Engineer: Which surface of the target does the binder cover? The target is a thioredoxin-like fold domain-containing protein from Eubacteriales, possibly just one domain of it, and the binder is a nanobody.

Target sequence: MEIKLLGAKGCKVCQGLEQTLFDVLAELGVAAAVDKIDGVDDMVRYDVFALPGLVVNGQVKVSGRVPSKHEIAIWIKDASNAVG

Starting nanobody: QVQLVESGGGLVQAGGSLRLSCAVSGRTFSYYAIGWFRQAPGKEREFVAGINWRDGSTYVADSAKGRFTISRDNAKNSVYLQMDSLKPEDTALYYCAAQPVLIANFGLGEELVDYWGQGTQVTVSS

Folding the sequences together gives this model.
Amino acid sequence: MEIKLLGAKGCKVCQGLEQTLFDVLAELGVAAAVDKIDGVDDMVRYDVFALPGLVVNGQVKVSGRVPSKHEIAIWIKDASNAVG
Amino acid sequence: QVQLVESGGGLVQAGGSLRLSCAVSGRTFSYYAIGWFRQAPGKEREFVAGINWRDGSTYVADSAKGRFTISRDNAKNSVYLQMDSLKPEDTALYYCAAQPVLIANFGLGEELVDYWGQGTQVTVSS
């Protein structure tokens, strides 16, 4: 499982999302490659117009809002099942 | 990259008006909130107003509400700060700034700014 956290330096809201993501991964016992990426170049790459952004296995889950812990858990569980 | 060039500063009488312009260029400027900060002598730089380039939403600091208006011109790739009812306390160096768009839309924070303009001086005489 590959997860991209889109943020910017000094973005406290982005840092909060990162902490929540790691908490959910630990609670679910899910191994994931988490990549924290900052900068507008990555916003352009994923066509994300507002931060924070969360991308799971190349699919944008959120842009410009902080998802709830429950939402993140659903996305991680769905990605763990990886049924096409 | 993003480049920002300010103009329109000058000397004005209290109660008067000025329009500042910020010409914006570069490949990725449409992914930014563009706004204005100001710094009076001996004070910290403070946020004045900002606009999300893509959706046009705007935010104005409490000190400027009702007096200052921020807008954009897509054809000229420019952001404008219309300053009306100017007061001597508005005297400052005004900077155009570009920050990635964040959830709060325009909690433009100095530490989040990726690009600064050179600044344009506004002086309001009593």
């Amino acid at each position: 499982m590959e997860i991209k956290l889109l943020g910017a330096k000094g973005c406290k809201v982005c840092q909060g999302l990162e902490q929540t993501l790691f908490d959910v991964l630990a609670e679910l016992g899910v191994a994931a490659a988490v990549d924290k990426i900052d900068g507008v170049d990555d916003m352009v790459r994923y066509d994300v117009f507002a931060l924070p952004g969360l991308v799971v296995n190349g699919q944008v889950k959120v842009s410009g809002r902080v998802p709830s812990k429950h939402e993140i858990a659903i996305w991680i569980k769905d990605a763990s099942n990886a049924v096409g | 990259q993003v480049q920002l060039v300010e103009s329109g500063g000058g000397l004005v009488q209290a109660g008067g008006s000025l329009r500042l312009s910020c010409a914006v260029s570069g490949r990725t400027f449409s992914y930014y909130a563009i706004g204005w900060f100001r710094q009076a002598p001996g004070k910290e730089r403070e946020f004045v107003a900002g606009i999300n380039w893509r959706d046009g939403s705007t935010y104005v600091a409490d000190s400027a509400k009702g007096r200052f208006t921020i807008s954009r011109d897509n054809a000229k790739n420019s952001v404008y700060l219309q300053m009306d009812s100017l007061k001597p306390e508005d005297t400052a160096l005004y900077y155009c700034a570009a920050q990635p768009v964040l959830i709060a839309n325009f909690g433009l924070g100095e530490e989040l700014v990726d690009y600064w303009g050179q600044g344009t001086q506004v002086t309001v005489s009593s």

Analyst: A largely hydrophobic patch of loops and helices. The structures and outcomes here all come from computation rather than measurement. Numbering runs sequentially along each chain, without an antibody scheme.

The binder's CDR1 lies against the target's Val40, Met43 and Val44, and its CDR2 reaches Phe49. In CDR3, the binder's Val101 and Ile103 form backbone hydrogen bonds with the target's Leu51, while the binder's Leu112 covers the target's Gly10 and Cys11.

Engineer: How does L102F fare against the starting design, our running best?

Analyst: It is predicted to fare far worse. The binder's Leu102, in CDR3, rests against the target's Cys11 and Leu51. With phenylalanine, no reliable binding pose emerges, suggesting that a rigid ring is too bulky here.

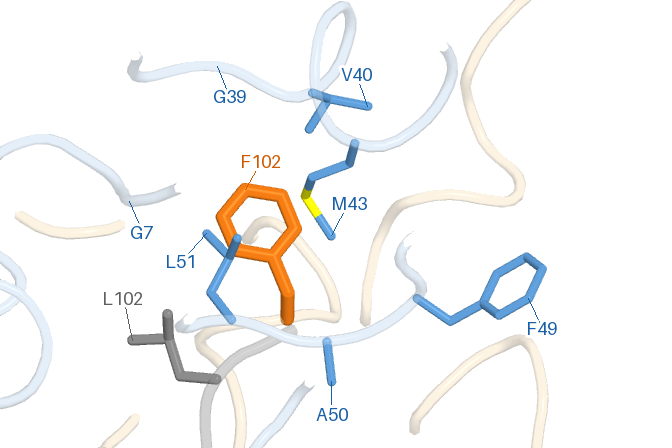
L102F laid onto the earlier pose near the target's Met43 and Leu51, with the old side chain gray, the new one orange and target residues blue. Here and below, any dashes link polar atoms that lie close in one sampled model; the text counts only contacts that most of the models share.

Engineer: Does Y32L improve binding?

Analyst: No, predicted binding declines sharply. The binder's Tyr32, in CDR1, lies against the target's Val40, and the leucine variant has no dependable placement. Leucine is hydrophobic too, but may lack the shape that this contact needs.

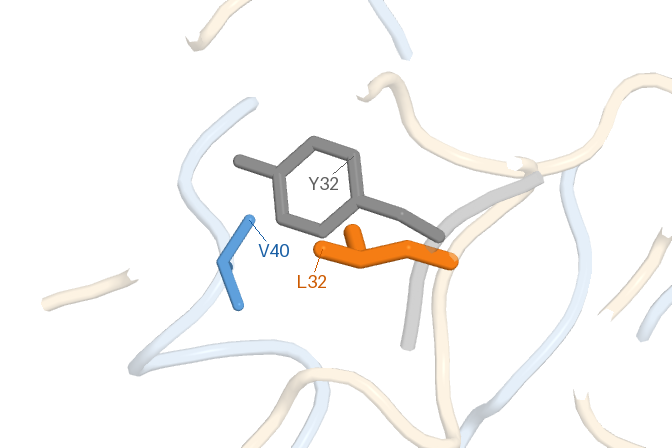
Y32L beside the target's Val40.

Engineer: Is Y32R/V101W harmful or helpful?

Analyst: Very harmful, the predictions suggest. The binder's Tyr32 touches the target's Val40, and its Val101 meets the target's Ala50 and Leu51. Adding a charge at one site and a large ring at the other leaves no convincing complex, and either could be responsible.

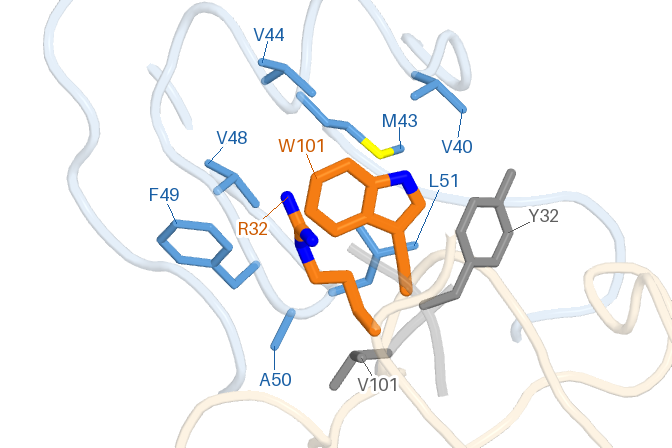
Y32R/V101W near the target's Val40, Phe49, Ala50 and Leu51.

Engineer: Would you keep L102T or drop it?

Analyst: Either way; predicted binding hardly shifts, so the running best keeps leucine. Threonine maintains the contacts with the target's Cys11 and Leu51, though the binder's Thr28 loses the target's Val40. This position seems to accept a smaller, partly polar side chain.

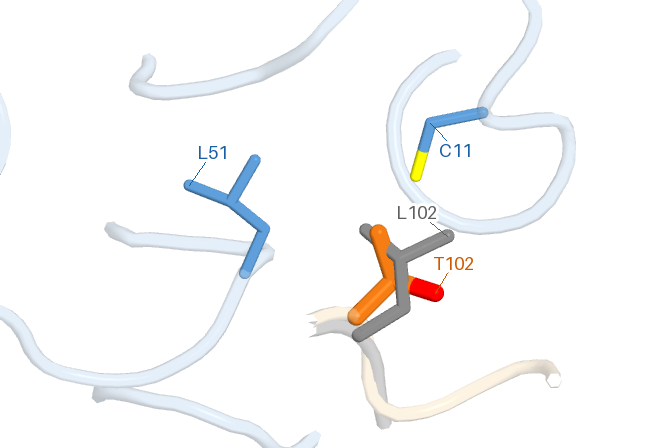
L102T beside the target's Cys11 and Leu51.

Engineer: Would D114M bind less well than the running best?

Analyst: Yes, less well in the prediction. The binder's Asp114, late in CDR3, only grazes the target's Val40, and with methionine the pose becomes uncertain. So faint a contact doesn't explain the loss; perhaps aspartate supports the loop's shape.

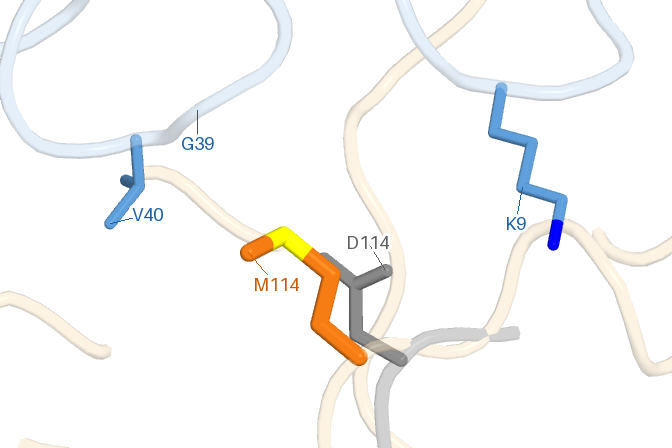
D114M near the target's Lys9, Gly39 and Val40.

Engineer: How does Y31I compare with the running best?

Analyst: It fares far worse computationally. The binder's Tyr31, in CDR1, spreads across the target's Val40, Met43, Val44, Val48 and Phe49 and hydrogen-bonds to Asp47. Isoleucine yields no trustworthy pose, plausibly because it has neither the broad ring nor the hydroxyl.

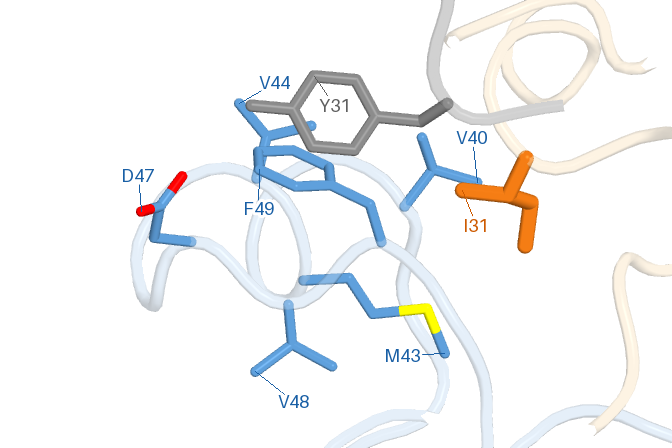
Y31I among the target's Val40, Met43, Val44, Asp47, Val48 and Phe49.

Engineer: Is binding improved with L102Y?

Analyst: No, it is expected to fall steeply. Leucine's contacts with the target's Cys11 and Leu51 give way to an unresolved pose. As phenylalanine behaves alike and threonine is tolerated, bulk looks a likelier cause than the hydroxyl.

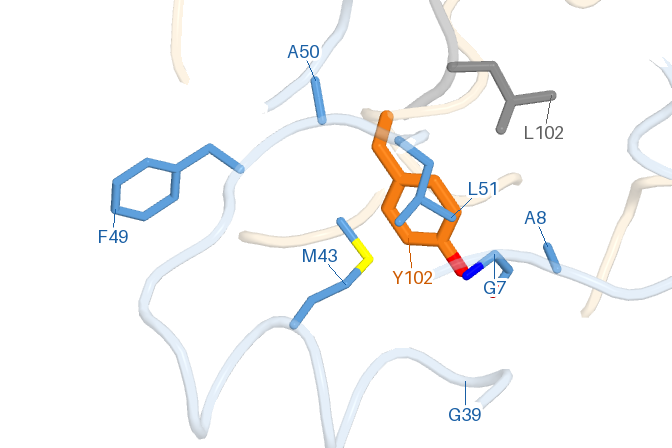
L102Y laid onto the earlier pose near the target's Ala8, Met43 and Leu51.

Engineer: Does P100D help or harm?

Analyst: It apparently does great harm to modelled binding. The binder's Pro100, in CDR3, sits against the target's Val40, and the aspartate variant finds no clear placement. A charge probably suits that nonpolar spot poorly, and proline may also stiffen the backbone leading to the hydrogen bonds.

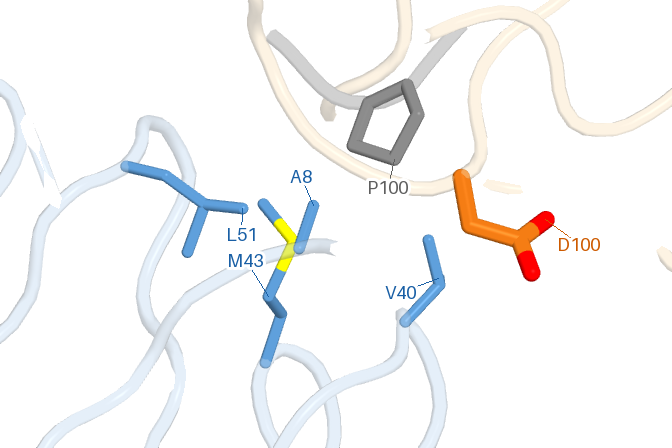
P100D laid onto the earlier pose near the target's Ala8, Val40, Met43 and Leu51.

Engineer: Keep or drop V101T?

Analyst: Keep it; predicted binding improves, making this the running best. Like valine, threonine touches the target's Ala50 and holds the backbone hydrogen bond to Leu51, while the binder's Ile103 loses the target's Val13. The contacts don't explain the gain, though a hydroxyl on the same branched shape may suit a partly exposed site.

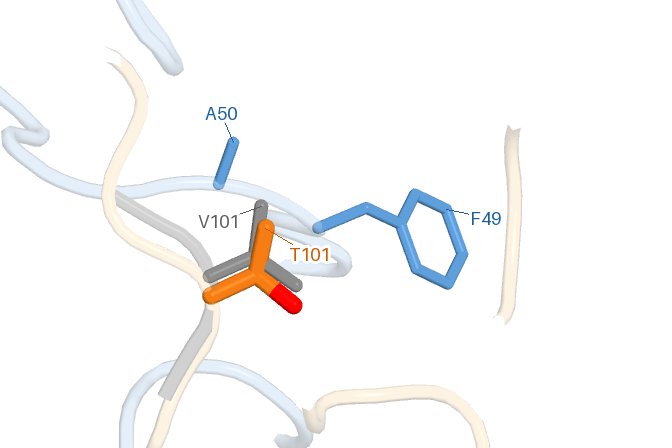
V101T beside the target's Phe49 and Ala50.

Engineer: Would Y32R/I103F bind less well than that?

Analyst: Yes, it is predicted to, so Thr101 remains our only change. The binder's Arg32 still touches the target's Val40. Phenylalanine at 103 keeps isoleucine's contact with the target's Gly64 and backbone bond to Leu51, and adds Pro52. The binder's Leu112 also picks up the target's Cys11. Added contacts evidently don't guarantee a gain, and neither mutation can be singled out.

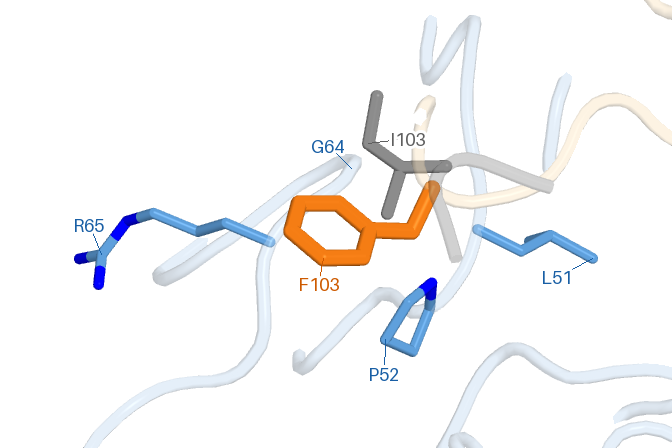
I103F near the target's Leu51, Pro52, Gly64 and Arg65.

Engineer: How does Y31D/I103N fare?

Analyst: Far worse, by prediction, with no credible pose. The binder gives up Tyr31's broad hydrophobic contact and Ile103's packing against the target's Gly64. Both replacements are polar, and aspartate could repel the target's Asp47, but their effects can't be separated.

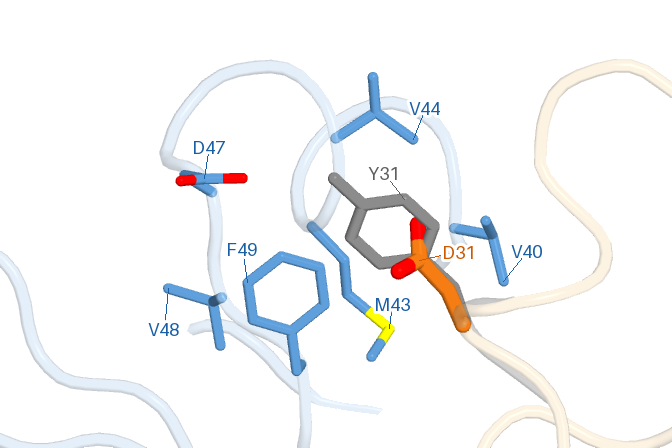
Y31D laid onto the earlier pose near the target's Val40, Met43, Asp47 and Phe49.

Engineer: Does R54I/T101L improve on the running best?

Analyst: No, computed binding declines heavily. The binder's Arg54, in CDR2, leans on the target's Phe49, and its Thr101 adjoins the target's Ala50. The variant has no well-defined pose. Isoleucine may miss arginine's reach to the ring, or leucine may disturb the backbone pairing, or both.

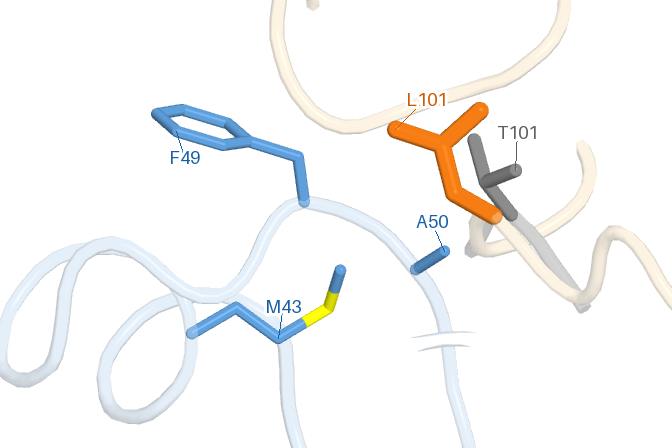
T101L near the target's Met43, Phe49 and Ala50.

Engineer: Is T28H/I103V harmful or helpful?

Analyst: Helpful, according to the predictions, and both join Thr101 in the running best. In CDR1, position 28 trades the target's Val40 for Val44. Valine at 103 retains the target's Gly64 and the backbone bond to Leu51, adding Pro52 and Arg65, although the binder's Tyr31 loses its hydrogen bond to the target's Asp47. Histidine may reach further along the helix, and valine may let CDR3 settle closer, but the credit belongs to the pair.

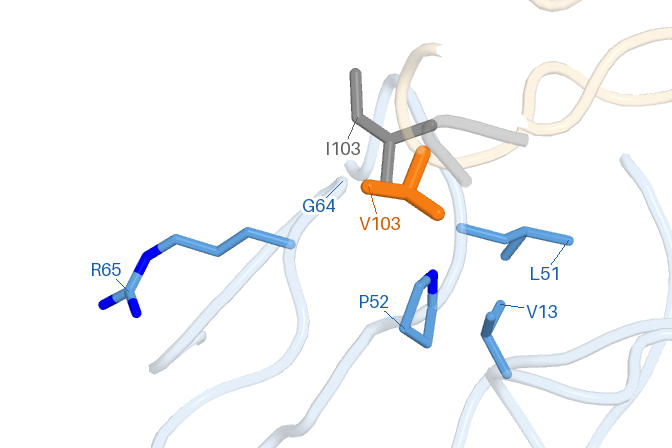
I103V near the target's Val13, Leu51, Pro52, Gly64 and Arg65.

Engineer: Would you keep Y32W?

Analyst: Drop it; predicted binding suffers. Tryptophan touches the target's Val40 just as tyrosine does, so the contacts offer no explanation. Given the leucine result, I infer that tyrosine's particular shape matters more than hydrophobicity alone.

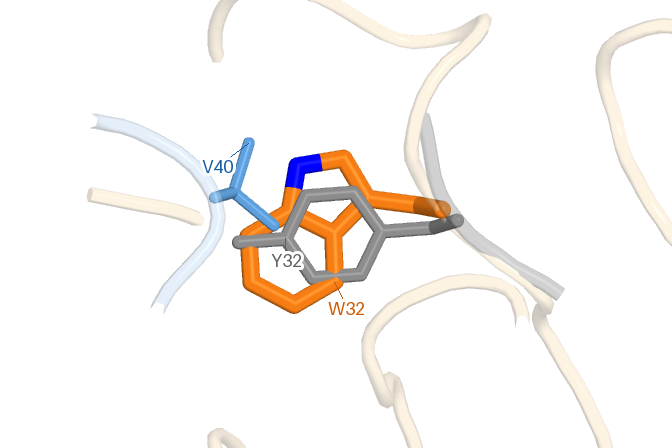
Y32W beside the target's Val40.

Engineer: Would T101Y/D114L bind less well?

Analyst: Yes, much less well in the model. The binder's Tyr101 preserves the contacts with the target's Ala50 and Leu51, and Leu114, like aspartate, merely brushes the target's Val40. The binder's Tyr31 regains its bond to the target's Asp47, but Val103 loses the target's Pro52. CDR3 may be displaced, through either mutation.

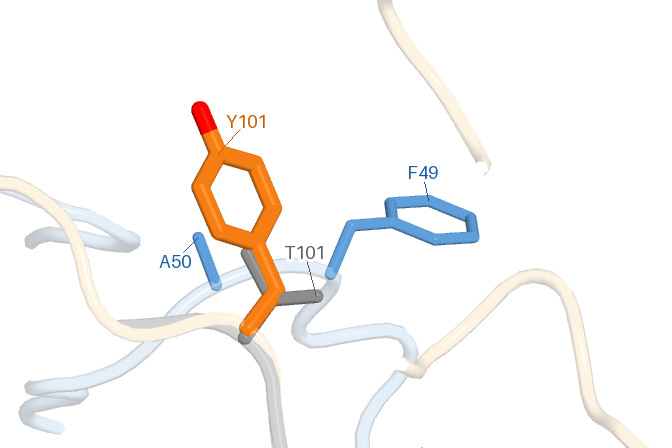
T101Y beside the target's Phe49 and Ala50.

Engineer: How does L112M fare against the running best?

Analyst: It is predicted to fare better, and is carried forward. Methionine covers the target's Gly10 and Cys11, as leucine does, and the binder's Pro100 gains the target's Ala8. A flexible, unbranched side chain may mould to this loop and let CDR3 sit more snugly.

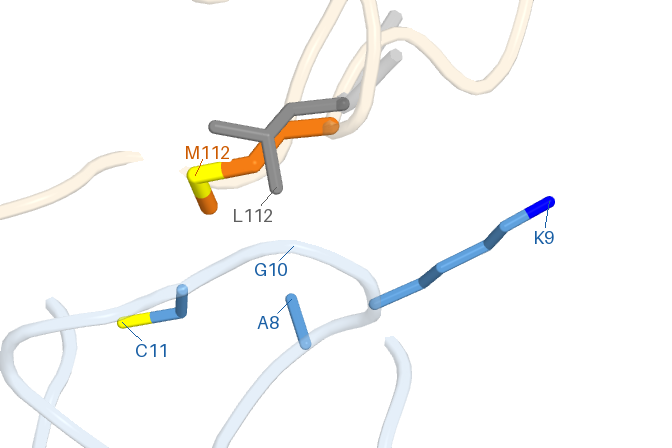
L112M beside the target's Ala8, Lys9, Gly10 and Cys11.

Engineer: Does L102F improve binding in this background?

Analyst: No, predicted binding again drops sharply. The binder's Leu102 now touches only the target's Leu51, and phenylalanine leaves the pose in doubt. The intervening mutations don't seem to have made room for a ring.

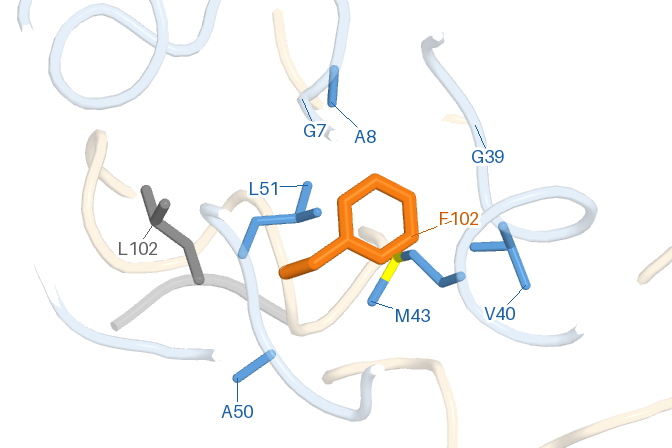
L102F laid onto the earlier pose near the target's Val40, Met43, Ala50 and Leu51.

Engineer: Is F106I helpful or harmful?

Analyst: Neither, apparently; computed binding is on a par, and phenylalanine stays. Neither side chain at this CDR3 position makes lasting contact with the target, which probably explains the indifference.

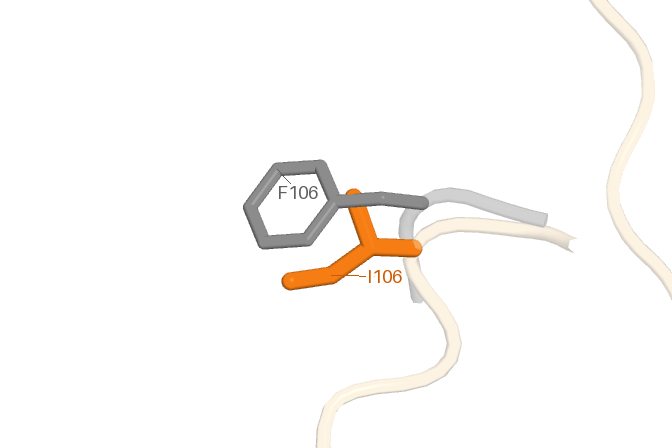
F106I, with no target residue close enough to be drawn.

Engineer: Keep or drop T101W?

Analyst: Drop it; modelled binding suffers greatly. Tryptophan retains the target's Ala50 and the backbone bond to Leu51, and the binder's Glu111 gains the target's Gly10. However, the binder's Pro100 loses the target's Ala8, and its Val103 loses the target's Pro52 and Arg65. The large ring seems to lever its neighbours away.

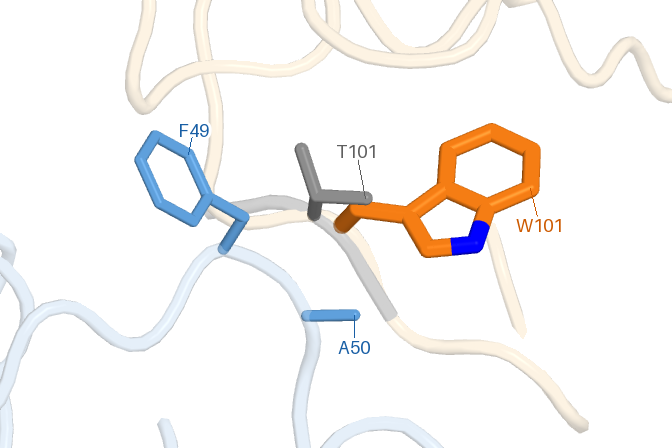
T101W beside the target's Phe49 and Ala50.

Engineer: Which candidate is best overall?

Analyst: The one carrying T28H/V101T/I103V/L112M. It is predicted to bind far better than the start, with moderate confidence in the interface. Its Tyr31 also shows the hydrogen bond to the target's Asp47.

Final nanobody: QVQLVESGGGLVQAGGSLRLSCAVSGRHFSYYAIGWFRQAPGKEREFVAGINWRDGSTYVADSAKGRFTISRDNAKNSVYLQMDSLKPEDTALYYCAAQPTLVANFGLGEEMVDYWGQGTQVTVSS

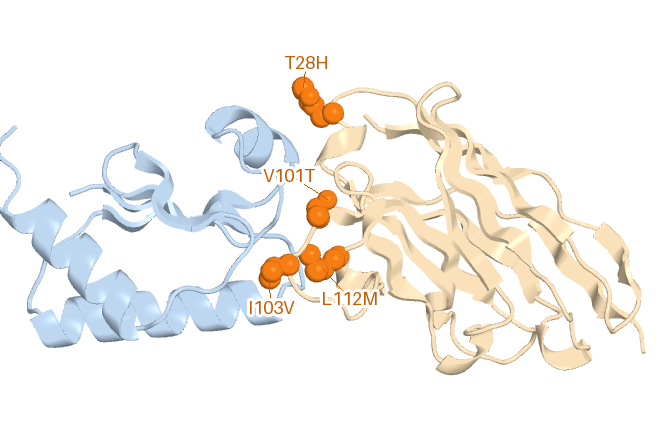
The whole final complex, with the target pale blue, the binder pale orange and the side chains that differ from the start as orange spheres.

Engineer: What does this target want from a binder?

Analyst: The predictions favor tyrosines at binder positions 31 and 32, the first spanning the target's hydrophobic patch from Val40 to Phe49 and the second meeting Val40. The binder's Arg54 contacts the target's Phe49, though it is never changed alone.

In CDR3, they favor compact side chains around the backbone bonds to the target's Leu51: proline at 100, threonine at 101, leucine or threonine at 102, and valine at 103, whose support comes only jointly with histidine at 28. Flexible methionine at binder position 112 suits the target's Gly10 and Cys11.

They argue against large rings at binder positions 101 and 102, aspartate at 100, replacing either tyrosine, and exchanging Asp114 for a hydrophobic residue. Here, predicted binding appears to reward close fit more than added bulk.